Designing a minibinder against a DNA primase/nucleoside triphosphatase C-terminal domain-containing protein

The target is a DNA primase/nucleoside triphosphatase C-terminal domain-containing protein from Caloramator sp. mosi_1.

Target sequence: MLYNNKFSESSKVQGALNEYEETNNPILGFFNSMDVAEILNQPTNEVYKRYQEFCIRDNLQPLSNIEFSRQVKRHFDIEIGDKKIQGKKYRVFIERTGTK

Starting binder sequence: SRAERRRAATVGFNLREMDPSIRKLGERPLVSPEAMRSLREQLERLERAFEAGGDLRELAPEVKRLYAEFRRVARAVQAAEAAQ

Computed backbone of the complex, before any changes:
């Protein structure tokens, strides 16, 4: 499996990310249009969908779902956890509150 | 308050990420030097105000306006590059 040796796939992803990071940062644009509070307790798939729609409107290429989530967690001290909404479990962004 | 911390996190993120974006834009040969000076001066002013604990209700709209100006300048450079 070539997934453990990431050079070929990593080069493609790294190339696209480098191109967008050099000129236009899509996460910067997304969080310039909204407050981070708006993603808290929201399903991660719905937030990513809003992010993709934003990128399309602004003619930006979105990061992958995995990379988007990683950047959100890195910059905003946010975790991903489970939350029950009307009896169903969803993966949601949760504000990290330290050791408590 | 939590609302104030969340707003500060968003404004701080925007300023922190806009800095390298503006610096990289300034490396493009066709960008207006006057536009770049204006963007850098505004960014530095907003960064100082944010670090000094400035009113986020006042700072957040200014950061949004600076981003809009940055995008306008970036689009103008992209158009000039396409026209050669």
């Amino acid at each position: 499996m070539l997934y453990n040796n990431k050079f070929s796939e990593s080069s493609k992803v790294q190339g696209a990310l480098n191109e967008y990071e050099e000129t236009n940062n899509p996460i910067l644009g997304f969080f310039n249009s909204m407050d981070v509070a708006e993603i808290l307790n929201q399903p991660t798939n719905e937030v990513y969908k809003r992010y993709q729609e934003f990128c399309i409107r602004d003619n930006l290429q979105p990061l992958s779902n995995i990379e988007f989530s990683r950047q959100v967690k890195r910059h905003f001290d946010i975790e991903i956890g489970d939350k029950k909404i009307q009896g169903k479990k969803y993966r949601v962004f949760i504000e990290r509150t330290g050791t408590k | 308050s939590r609302a104030e911390r969340r707003r500060a996190a968003t404004v701080g993120f925007n300023l922190r990420e806009m800095d390298p974006s503006i610096r990289k834009l300034g490396e493009r040969p066709l960008v207006s030097p006057e536009a770049m000076r204006s963007l850098r001066e505004q960014l530095e002013r907003l960064e100082r105000a944010f670090e000094a604990g400035g009113d986020l209700r006042e700072l957040a709209p200014e950061v949004k306006r600076l981003y809009a100006e940055f995008r306008r300048v970036a689009r103008a450079v992209q158009a000039a590059e396409a026209a050669q």

All structures and binding effects described here come from computational prediction, not laboratory measurement.

Is it true that V63Q, in the binder's third helix, would leave binding unaffected? No, predicted binding drops. V63 only grazes the target's N32, whereas glutamine hydrogen-bonds to it, and the binder's R71 gains a salt bridge to target D58. These gains do not explain the decline. Valine stays.

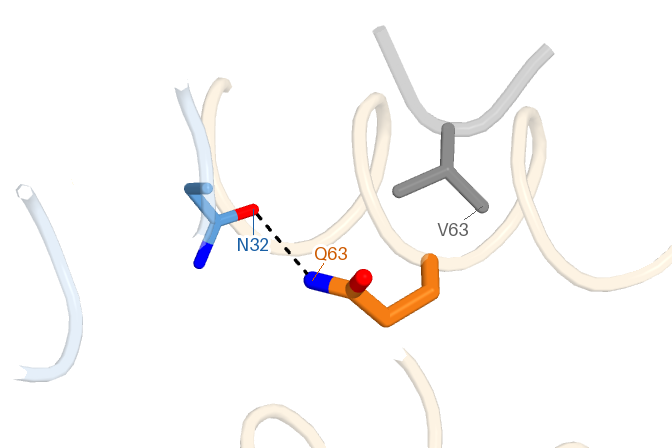
V63Q beside target N32, with the old side chain gray, the new one orange and target residues blue. In every panel, a dashed line is a polar contact in that particular model; a bond that most other predictions lack is treated as absent in the text.

Does R2N, at the start of the first helix, make binding tighter, looser or the same? About the same, by prediction. Arginine's salt bridge to target E95 disappears, and asparagine finds no lasting partner. The binder's R6 also pairs with E95, which may cushion the loss. The change is not kept.

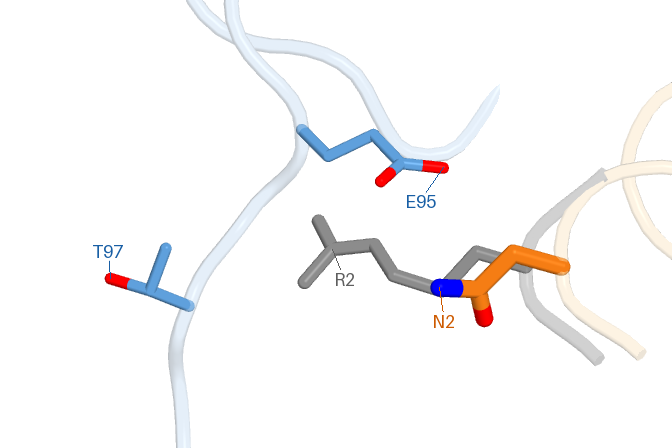
R2N with target E95 and T97.

What is the net effect of Y67N and F70L together in the third helix? A large predicted loss. Y67 lies against target L28, G29 and N32, while F70 brushes T23. With both rings gone, the binder has no reliable placement. The blame cannot be divided, and both changes are dropped.

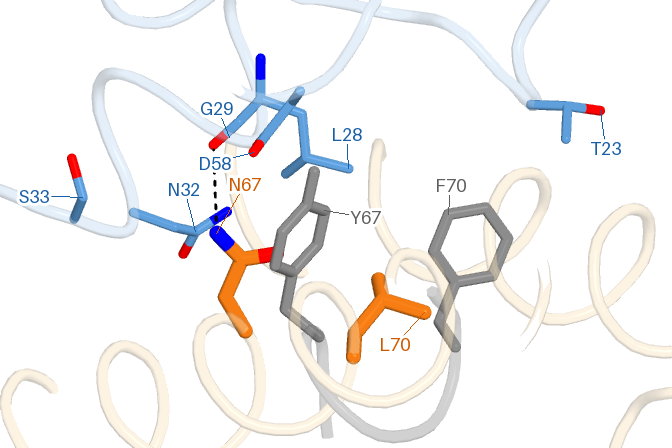
Y67N and F70L with target T23, L28, G29, N32 and D58.

Would you expect P20E with Y67L to help the binder engage the target? No, the pair is predicted to hinder it severely. P20, in the first helix, has no stable target contact. Leucine at 67 is hydrophobic but lacks tyrosine's broad ring. Again no dependable pose emerges, which casts suspicion on position 67 without isolating it.

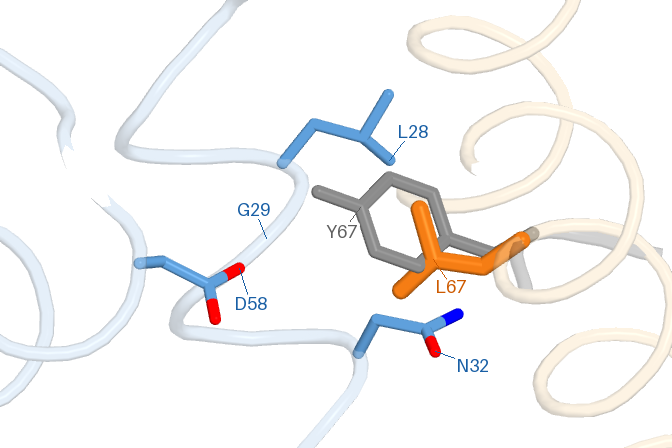
Y67L laid onto the earlier design's pose, with target L28, G29, N32 and D58.

Would R7K and A9G, both in the first helix, leave binding as it is? No, predicted binding falls sharply. Before and after, position 7 skims target D35 and position 9 skims F76, so the contacts offer no explanation. Glycine may destabilize the helix, though the lysine could also contribute.

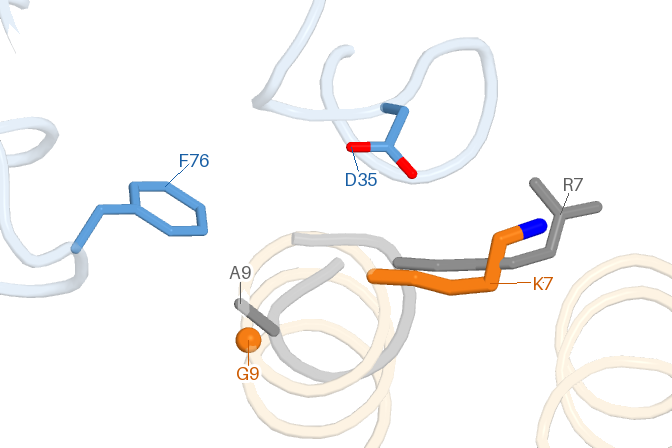
R7K and A9G with target D35 and F76.

What is your verdict on R16A: tighter, looser or the same? Much looser, as modelled. This first-helix arginine has only a glancing contact with target H75, yet alanine leaves the binder without a convincing pose. So faint a contact hardly accounts for the loss. The starting sequence remains the best design so far.

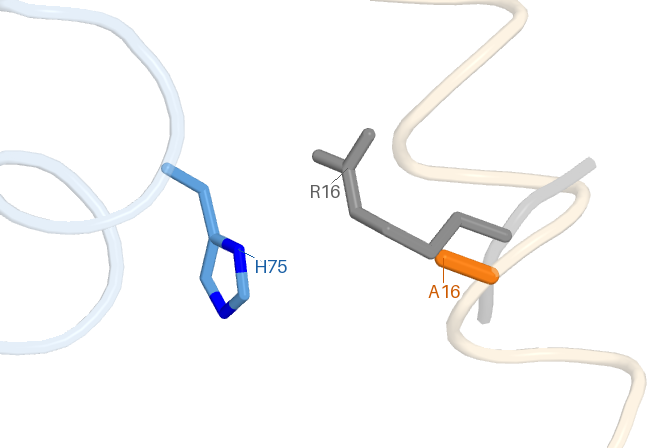
R16A beside target H75.

What is the net effect of R6W in the first helix? A large predicted gain. Arginine rests on target A37 and L40 and forms a salt bridge with E95. Tryptophan gives up that bridge but packs against V36, A37, L40, D77, I78 and E95, while the binder's R71 picks up a bridge to D58. The wide ring probably covers this partly hydrophobic patch better than a slender, charged side chain. This becomes the best design so far.

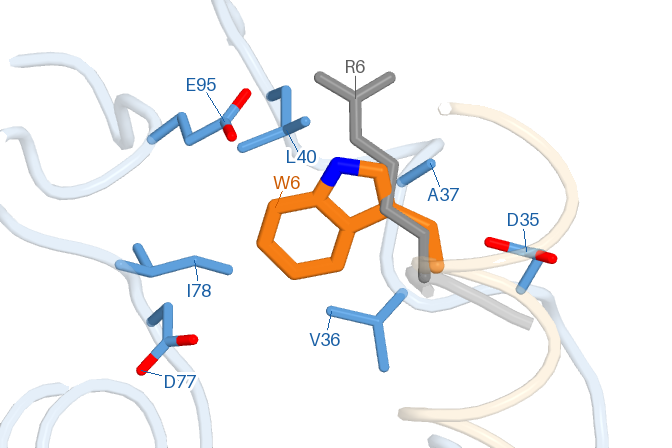
R6W among target V36, A37, L40, D77, I78 and E95.

Should K64R, in the third helix, improve engagement? No, predicted engagement is essentially unchanged. Lysine packs against target N32, while arginine keeps the charge and makes only light contact. The hydrogen bond from binder E17 to target N25 also goes, at little apparent cost. Lysine is retained.

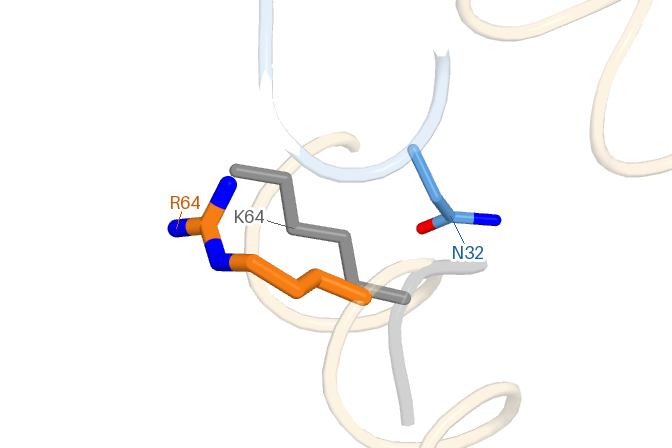
K64R beside target N32.

Is it true that Y67K would make no difference to binding? No, predicted binding drops steeply. Tyrosine's packing on target L28, G29 and N32 gives way to an uncertain pose. This time the change at 67 stands alone. A flat ring likely suits the surface over G29, which has no side chain, better than a flexible, charged lysine does.

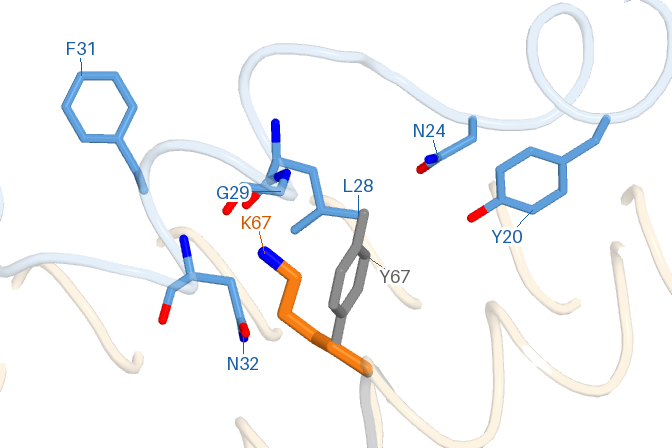
Y67K laid onto the earlier design's pose, with target L28, G29, N32 and their neighbors.

Tighter, looser or the same for A9F? Far looser, the prediction says. Alanine just reaches target F76. The much larger phenylalanine still only grazes F76 and D77, and the binder's W6 loses its packing on D77. The added bulk may disturb the tryptophan's fit while contributing little itself. Alanine stays.

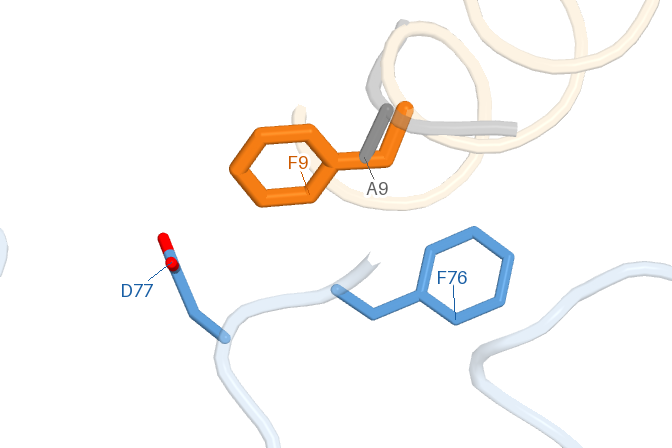
A9F with target F76 and D77.

Where does binding end up with E17V and Y67S together? At a heavy computed loss. In the first helix, E17 hydrogen-bonds to target N25 and leans on L28; valine packs against both but cannot make that bond. Serine at 67 retains N32 but loses L28 and G29. The pose shifts, and binder N14 loses its hydrogen bond to the N32 backbone. Losing tyrosine may be enough to explain this, so valine's share is unknown.

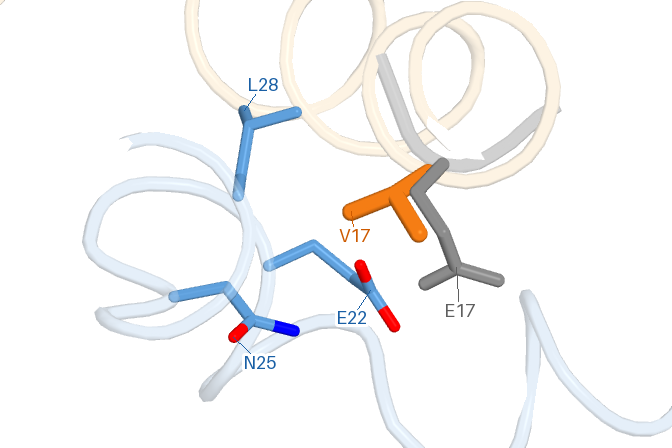
E17V with target E22, N25 and L28, the old binder laid onto the new pose.

Would you expect V11I and A74V to help? Yes, they are predicted to help. Position 11, in the first helix, has no persistent target contact either way. In the third helix, A74 packs on target Y20, whereas valine lightly meets T23 and N24. Binder R71 trades its D58 salt bridge for a hydrogen bond to the T23 backbone. Slightly larger hydrophobic side chains may settle the helices better, but neither change can be credited alone. Both are carried forward into the best design so far.

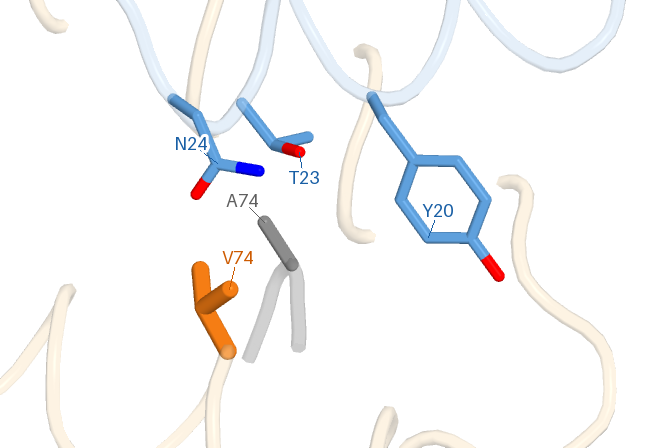
A74V with target Y20, T23 and N24.

Is binding indifferent to R5S and N14H in the first helix? No, it is predicted to weaken greatly. R5 by now forms a salt bridge with target E95, which serine loses. N14 hydrogen-bonds to the backbone of target F31 and N32 and to the N32 side chain. Histidine still packs here but bonds only to the backbone of L28 and N32. Binder Y67 gains a bond to the G29 backbone, but T10 loses its bond to the V36 backbone and W6 slips off D77. Either change could be responsible.

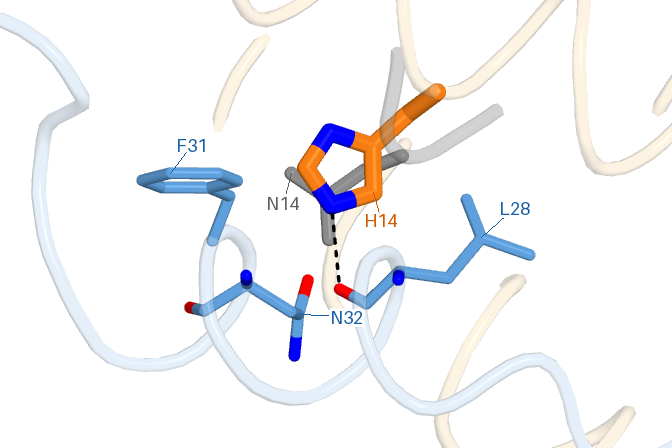
N14H with target L28, F31 and N32.

How would you call K24W: tighter, looser or the same? Much the same, in the model. This first-helix lysine lies along target E19, E22 and T23, while tryptophan settles on Y20 and T23. Binder R28 gains a salt bridge to E19, but F70 and R71 lose their hold on T23. These and other rearrangements seem to cancel, and lysine stays.

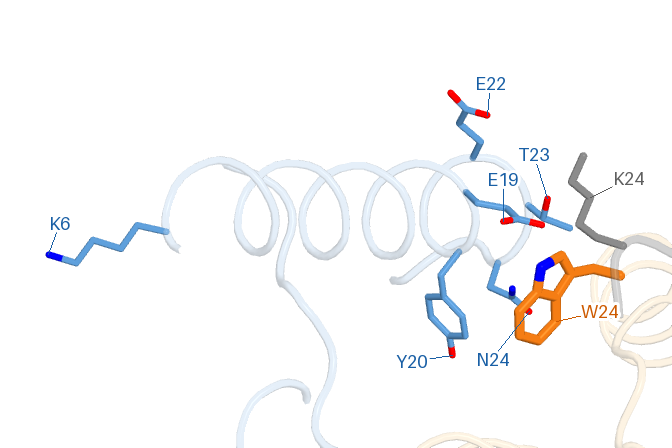
K24W with target E19, Y20, E22, T23 and N24.

What do N14H and K64E do to binding overall? They bring a large predicted loss. Histidine bonds to the backbone of target L28, F31 and N32 but again misses asparagine's bond to the N32 side chain. Glutamate reverses the charge at 64 and packs on N32, which lysine by now only brushes. The pose moves, pulling binder F13 off F31 and breaking the bonds from E17 to N25 and from S21 to the E22 backbone. Histidine may be too bulky here, but it is not tested alone.

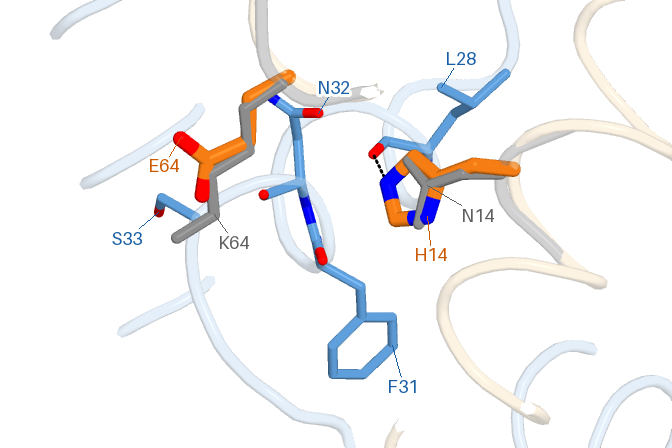
N14H and K64E with target L28, F31, N32 and S33.

Is R16Q likely to aid engagement? No, computed engagement hardly moves. Glutamine grazes target H75 just as arginine does. Set beside R16A, which was made in an earlier design, this suggests that length or polarity matters more here than positive charge. Arginine is kept.

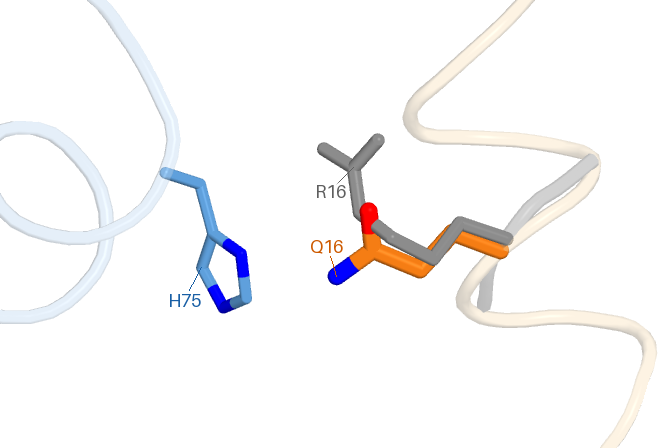
R16Q beside target H75.

Would R2F and R5I together leave binding untouched? No, predicted binding falls a long way. Both arginines form salt bridges with target E95, which neither hydrophobic replacement can do, and no trustworthy pose remains. R2 was dispensable earlier, when R6 was present, so the trouble may lie in leaving E95 without any positive partner.

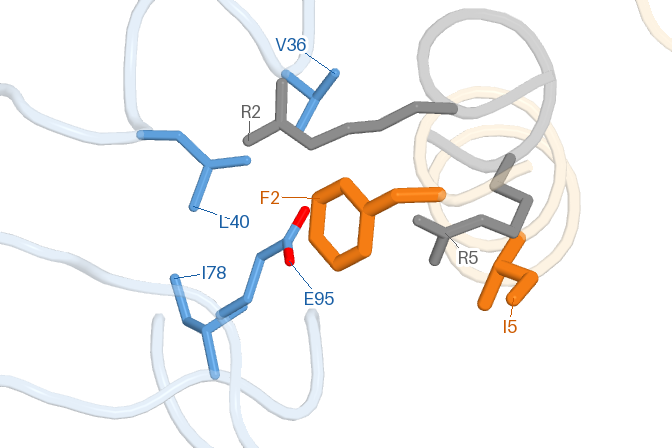
R2F and R5I with target V36, L40, I78 and E95.

The best design overall carries R6W, V11I and A74V. It is predicted to bind far better than the start, with a confidently modelled interface.

Final binder sequence: SRAERWRAATIGFNLREMDPSIRKLGERPLVSPEAMRSLREQLERLERAFEAGGDLRELAPEVKRLYAEFRRVVRAVQAAEAAQ

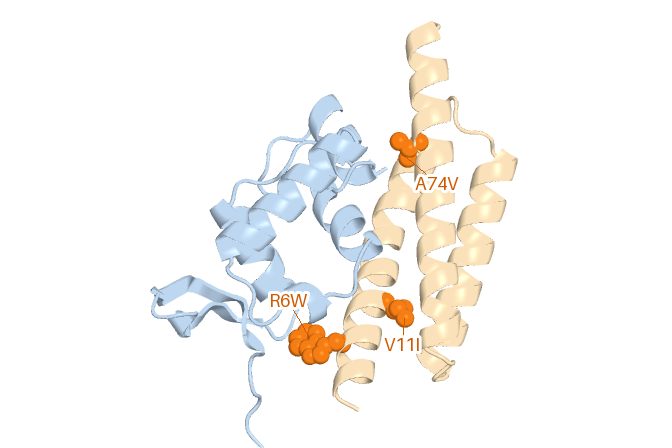
The final complex, with the target pale blue, the binder pale orange and side chains that differ from the start as orange spheres.

For this target, the predictions favor aromatic side chains at well-fitted sites: the binder's W6 on the patch around target V36, L40 and I78, and Y67 over L28, G29 and N32. Binder F13, never varied, covers target I27, L28, F31, H75 and F76. Around these, the models favor keeping a compact hydrogen-bonding asparagine at 14 against target F31 and N32, and positive charge at 2 or 5 near E95, though the evidence for both comes from paired changes. Binder T10, E17, S21 and R71 supply further hydrogen bonds, and I11 and V74 are favored as a pair.

Binder positions 16, 24 and 64 tolerate glutamine, tryptophan and arginine respectively, without predicted gain. The predictions argue against replacing Y67, adding bulk at 9, trimming 16 to alanine or removing both arginines near E95. They also caution against trusting an extra contact for its own sake, since glutamine at 63 gains a hydrogen bond and still fares worse.